# Swapping side chains on a nanobody against a STAS domain protein

An arginine on one of the target's helices is the landmark of this site. Its positive charge sits near an aspartate and a histidine, beside a hydrophobic patch of leucines and valine. The target is a STAS domain-containing protein from Amycolatopsis magusensis, and the binder is a nanobody (VHH). All structures and changes in binding described here are computed, with none measured.

Target sequence: MDATPPLLTVASRLLGDTVRLISVCGEVDVTTGPQLDSALAQAWTPPSPCALLVDLGNTTFFGSSGLRCLLTADHEARTHGATFGVCNPSRPALRALKAAALDGVFPLYTTTSAALAHHTP

Starting nanobody: QVQLVESGGGLVQAGGSLRLSCAASGITSSIFEMGWYRQAPGKERELVAGIYRALSVTYYADSVKGRFTISRDNAKNTVYLQMNSLKPEDTAVYYCAARVRGVPVPEYWGQGTQVTVSS

Numbering is sequential along each chain, not an antibody scheme. The landmark is target Arg78, which forms a salt bridge with binder Glu33 in CDR1. Binder Tyr52, in CDR2, hydrogen bonds to target Arg78 and Asp74, and both touches Leu71 and His75 and hydrogen bonds to their backbone. Each trial is compared with the baseline, meaning the best design so far.

## Trial 1: Y52K/V57W

Y52K/V57W, applied to this binder, is predicted to yield a much looser binder of the target. No reliable pose emerges. Lysine probably cannot reproduce binder Tyr52's ring contacts and hydrogen bonds, and it brings positive charge toward target Arg78. Tryptophan may also crowd target Arg68 and Leu71, where CDR2's Val57 rests. Either swap could be responsible.

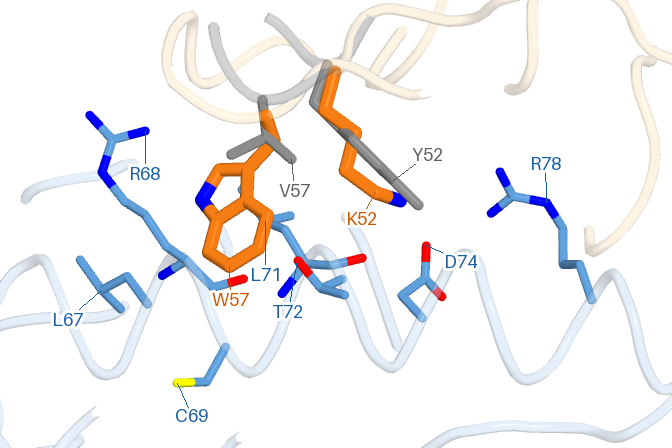
Y52K/V57W laid onto the baseline pose near target Arg68, Leu71, Asp74 and Arg78, with old side chains gray, new ones orange and target residues blue. The close-ups each come from a single predicted structure, whose polar contacts are dashed; the text goes by what most predictions agree on, which may be fewer bonds.

## Trial 2: F32Y/E33V

Predicted affinity after F32Y/E33V is sharply reduced, and the binder cannot be placed with confidence. In CDR1, Phe32 lies against target Val105, and tyrosine adds a hydroxyl to that nonpolar contact. Valine at binder position 33 cannot form the salt bridge to target Arg78. That seems the likelier cost, though the swaps are not separated here.

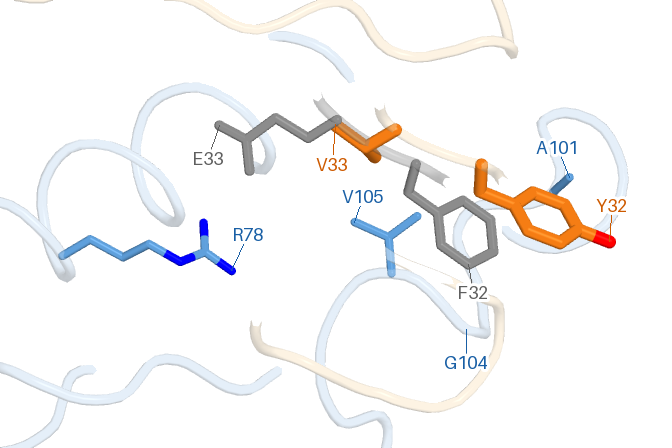
F32Y/E33V with target Arg78, Gly104 and Val105.

## Trial 3: Y59F/R101Y

Under Y59F/R101Y, the interface is expected to become weaker. Binder Phe59 in CDR2 still meets target His75, and binder Tyr101 in CDR3 still meets target Gly104, as the old residues do. However, binder Tyr52 no longer nestles against His75, which suggests a small disturbance at the center of the site.

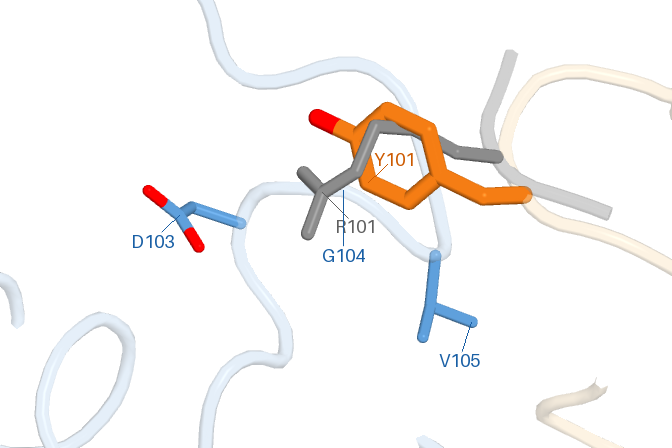
R101Y beside target Asp103, Gly104 and Val105.

## Trial 4: V103P

V103P yields a tighter binder in the prediction and becomes the baseline. Neither valine nor proline at this CDR3 position makes lasting contact with the target, but nearby binder Arg101 gains a hydrogen bond to the backbone of target Ala101. Proline restricts backbone motion, so it may favor a loop shape that suits the site.

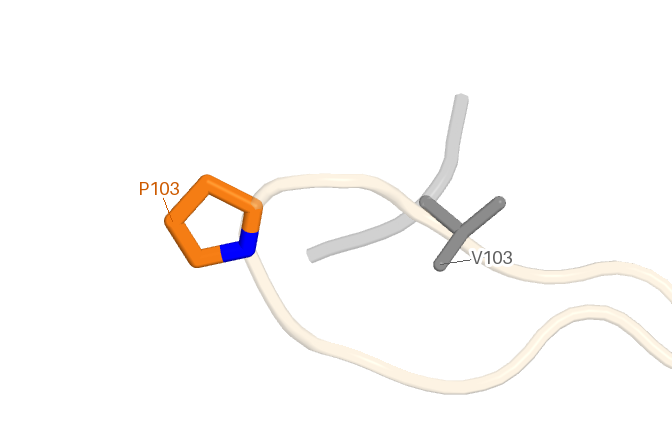
V103P, with the old binder laid onto the new pose and no target residue close enough to draw.

## Trial 5: S56G/P106L

Computed affinity after S56G/P106L is improved, and both swaps are carried forward. Binder position 56 in CDR2 and position 106 in CDR3 have no persistent target contact before or after, so contacts do not explain the gain. Adding glycine and removing proline both give a backbone more freedom, which might let the loops settle better.

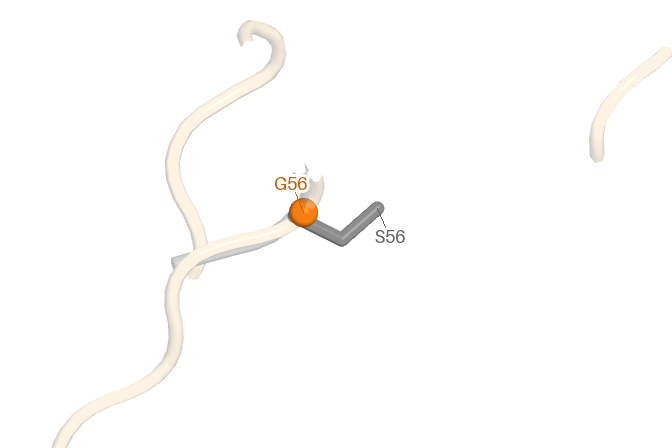
S56G, with no target residue near enough to be shown.

## Trial 6: F32L/V105I

Under F32L/V105I, the modelled interface becomes stronger, and both swaps join the baseline. Binder Leu32 reaches target Gly104 as well as Val105, whereas phenylalanine reaches only Val105. Binder Ile105 in CDR3 just grazes those same residues, like the valine it replaces.

Elsewhere, binder Tyr52 picks up target Val105, and binder Leu55 trades target Ser64 for Leu71. A backbone hydrogen bond between binder Gly102 and target Gly104 disappears. Better nonpolar packing plausibly outweighs that loss, but neither swap can take the credit alone.

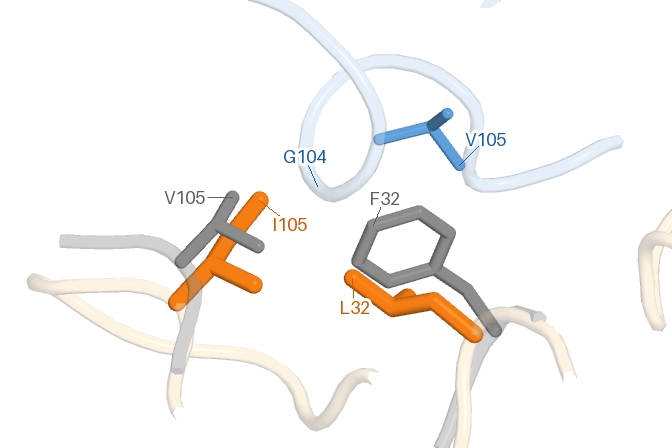
F32L/V105I next to target Gly104 and Val105.

## Trial 7: Y52L/L55E

Y52L/L55E is predicted to give a far looser binder, with no trustworthy pose. Leucine lacks the hydroxyl that lets binder Tyr52 hydrogen bond through its side chain. Binder Leu55, also in CDR2, lies against target Leu67, Arg68 and Leu71, and its backbone hydrogen bonds to Arg68. Glutamate could in principle pair with that arginine, but it would also put a charge against the leucines.

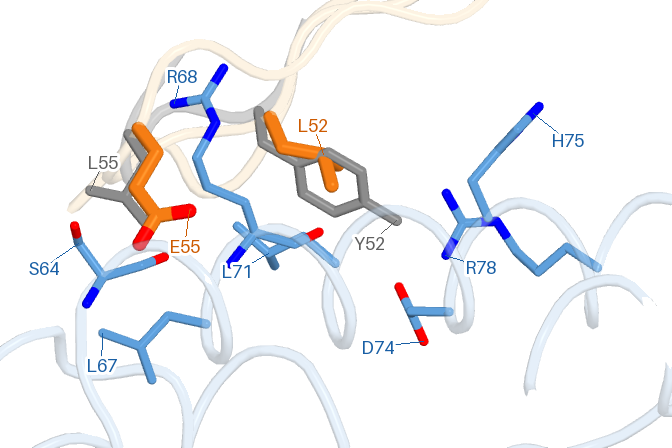
Y52L/L55E laid onto the baseline pose, with target Leu67, Arg68, Leu71, Asp74, His75 and Arg78.

## Trial 8: E33S/L55Y

Expected affinity after E33S/L55Y falls steeply, and the binding mode becomes uncertain. Binder Glu33 sits near the like charge of target Asp74 while pairing with Arg78, and serine removes both the repulsion and the salt bridge. Tyrosine at binder position 55 may also fit poorly where leucine lies against target Leu67 and Leu71.

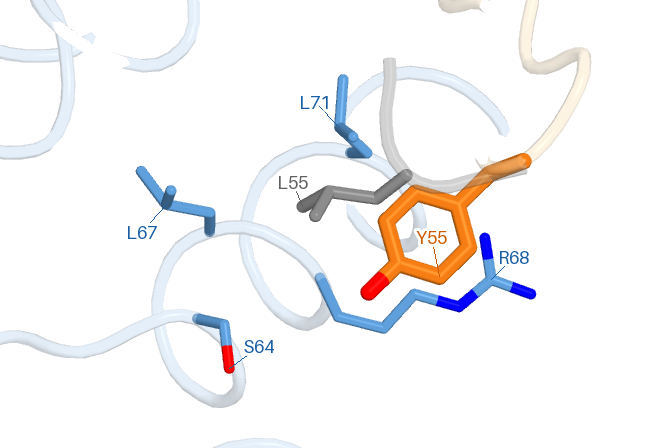
L55Y among target Ser64, Leu67, Arg68 and Leu71.

## Trial 9: R99E

Under R99E, the interface is predicted to become much weaker, with no dependable pose. Binder Arg99 in CDR3 rests against target Arg78 despite their shared charge, so reversing the charge looks attractive on paper. But arginines can stack their flat guanidinium groups, and glutamate would add another acid to a region holding target Asp74 and binder Glu33. In the starting design, Arg99 even forms a salt bridge with Asp74.

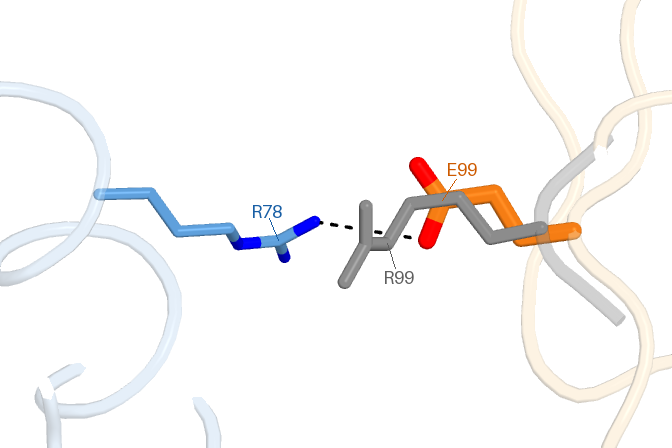
R99E beside target Arg78.

## Trial 10: Y59F/R99K

Y59F/R99K yields a much looser binder in the model. Binder Phe59 keeps the contact with target His75. Binder Lys99 remains near the positive charge of target Arg78 but loses arginine's close packing there. This suggests that shape matters as well as charge at position 99, although Y59F, also present in the setback of trial 3, may contribute.

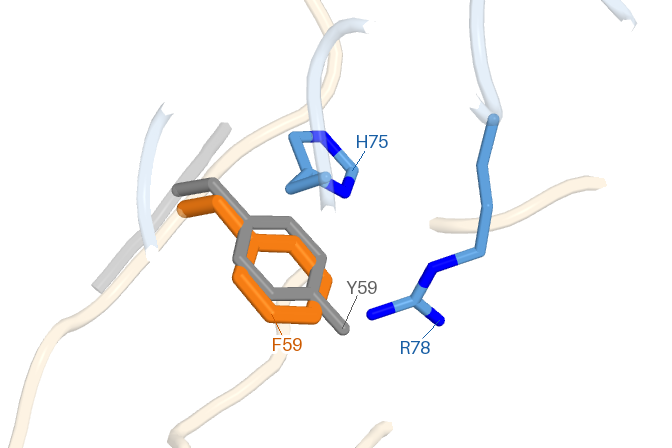
Y59F with target His75 and Arg78.

## Trial 11: E33T

Predicted affinity after E33T is greatly reduced, and no convincing pose remains. This swap isolates binder position 33. Threonine is short and neutral, so it cannot replace the salt bridge to target Arg78. Together with the valine and serine variants, this suggests that the bridge is worth more than relief from the repulsion of target Asp74.

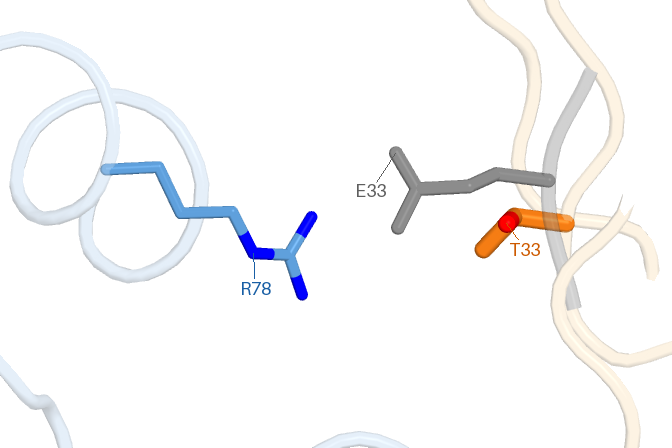
E33T near target Arg78.

## Trial 12: L55D/R99Y

Under L55D/R99Y, the computed interface becomes far weaker and the pose is unresolved. Aspartate puts a short, charged side chain where binder Leu55 covers target Leu67 and Leu71. Tyrosine removes the guanidinium group that binder Arg99 presents to target Arg78. Both are plausible costs, and their shares are unknown.

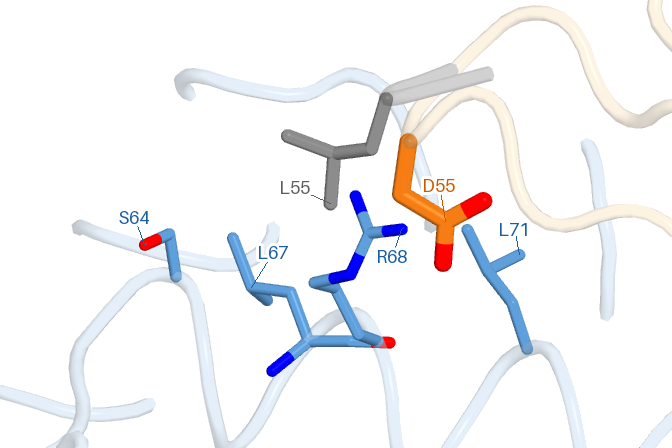
L55D laid onto the baseline pose, with target Ser64, Leu67, Arg68 and Leu71.

## Trial 13: L55W/V57P

L55W/V57P is expected to yield a much looser binder, again without a reliable placement. Both original CDR2 residues touch target Arg68 and Leu71. Tryptophan is hydrophobic but may be too large, while proline could bend the loop and disturb the backbone hydrogen bond from binder position 55 to target Arg68.

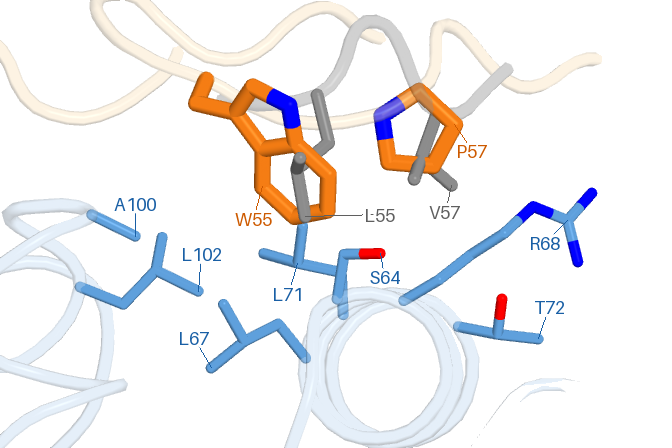
L55W/V57P with target Leu67, Arg68, Leu71, Thr72 and Leu102.

## Trial 14: V57I/I105L

Modelled affinity after V57I/I105L is sharply reduced. Binder Ile57 keeps valine's contacts with target Arg68 and Leu71, and binder Leu105 still only brushes target Gly104 and Val105. Binder Leu55 does lose touch with Leu71, perhaps displaced by its larger neighbor. The contacts hardly account for so large a drop from such conservative swaps.

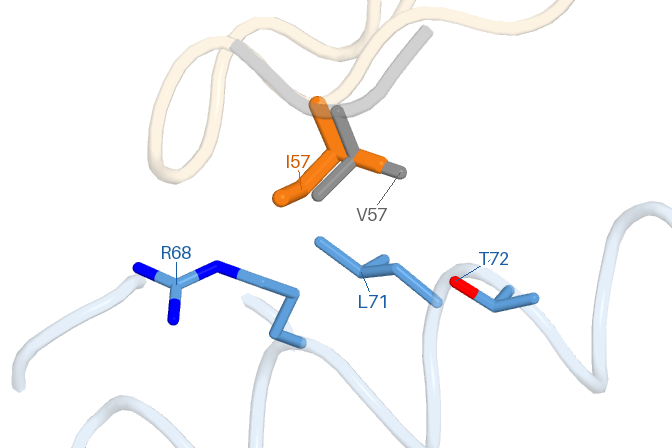
V57I against target Arg68, Leu71 and Thr72.

## Trial 15: Y52L

Under Y52L, the interface is predicted to become much weaker, and the binder has no well-defined pose. This swap is therefore damaging even without the L55E of trial 7. Binder Tyr52's ring contacts target Leu71, His75 and Val105, and the residue also hydrogen bonds to Asp74, Arg78 and the helix backbone. Leucine, like lysine, apparently cannot fill both roles.

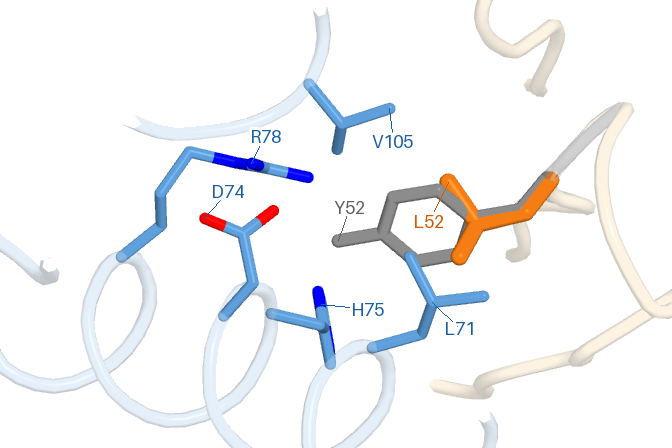
Y52L laid onto the baseline pose, with target Leu71, Asp74, His75, Arg78 and Val105.

## Trial 16: L32K/V57F

L32K/V57F gives a looser binder in the prediction. Binder Lys32 keeps target Gly104 but loses Val105. Binder Phe57 reaches target Thr72 in addition to Arg68 and Leu71, yet binder Leu55 loses both its Leu71 contact and its backbone hydrogen bond to Arg68. As in trial 14, a larger residue at 57 may unseat Leu55, though the lysine could also be costly.

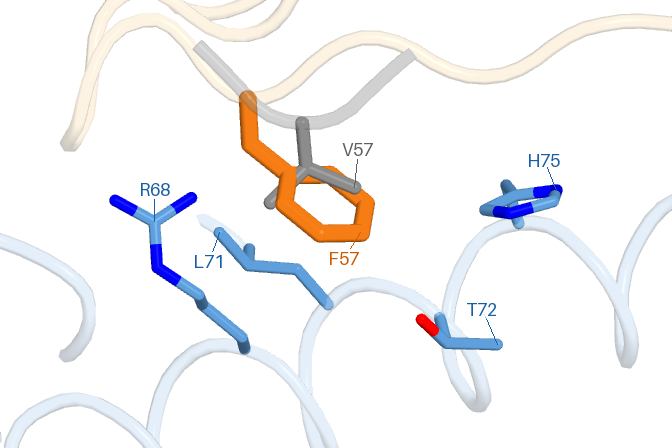
V57F with target Arg68, Leu71, Thr72 and His75.

## Trial 17: I105Y

Computed affinity after I105Y is reduced. Where isoleucine makes only glancing contact, binder Tyr105 hydrogen bonds to the backbone of target Val105, and binder Arg99 regains its salt bridge with target Asp74. These gains do not explain the decline. The larger, more polar side chain may carry a cost in loop shape or desolvation.

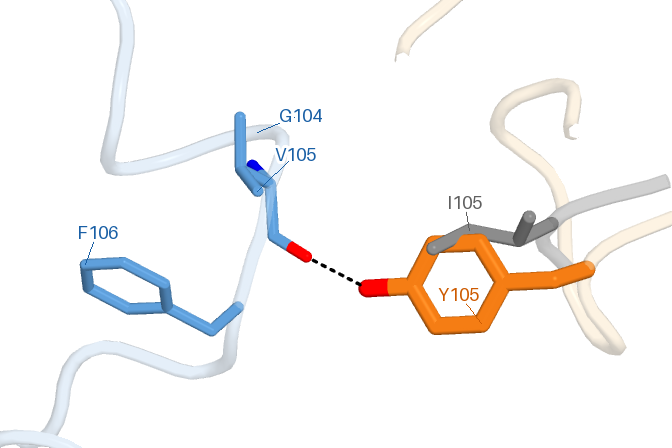
I105Y near target Gly104, Val105 and Phe106.

## What this target wants from a binder

The best design is the baseline from trial 6, carrying F32L/S56G/V103P/V105I/P106L. It has a confidently modelled interface and is predicted to bind far better than the starting nanobody.

Final nanobody: QVQLVESGGGLVQAGGSLRLSCAASGITSSILEMGWYRQAPGKERELVAGIYRALGVTYYADSVKGRFTISRDNAKNTVYLQMNSLKPEDTAVYYCAARVRGPPILEYWGQGTQVTVSS

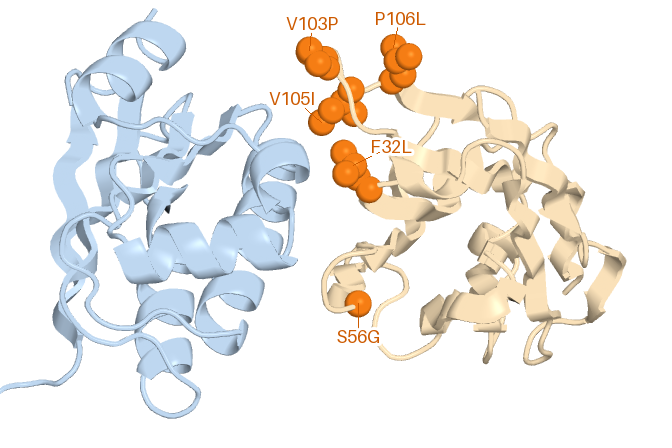
The final complex, with the target pale blue, the binder pale orange and side chains that differ from the start as orange spheres.

The predictions favor keeping binder Glu33, Tyr52 and Arg99 around target Arg78. They supply, respectively, an acid for the salt bridge, an aromatic ring with a hydroxyl, and a guanidinium group that packs against the target's arginine. A single swap at any of these positions is enough for a large predicted loss.

Over target Leu67, Arg68 and Leu71, the predictions favor modest aliphatic side chains, namely binder Leu55 and Val57. Binder Tyr59 is preferred at target His75, and binder Leu32 at target Gly104 and Val105. The evidence for these positions is softer because it all comes from paired swaps.

The predicted gains lie at the rim and in loop positions with little or no target contact, including Gly56, Pro103, Ile105 and Leu106 of the binder. The predictions argue against charge or extra bulk over the leucine patch, against removing a like-charge neighbor without weighing its other roles, and against assuming that a new hydrogen bond means tighter binding.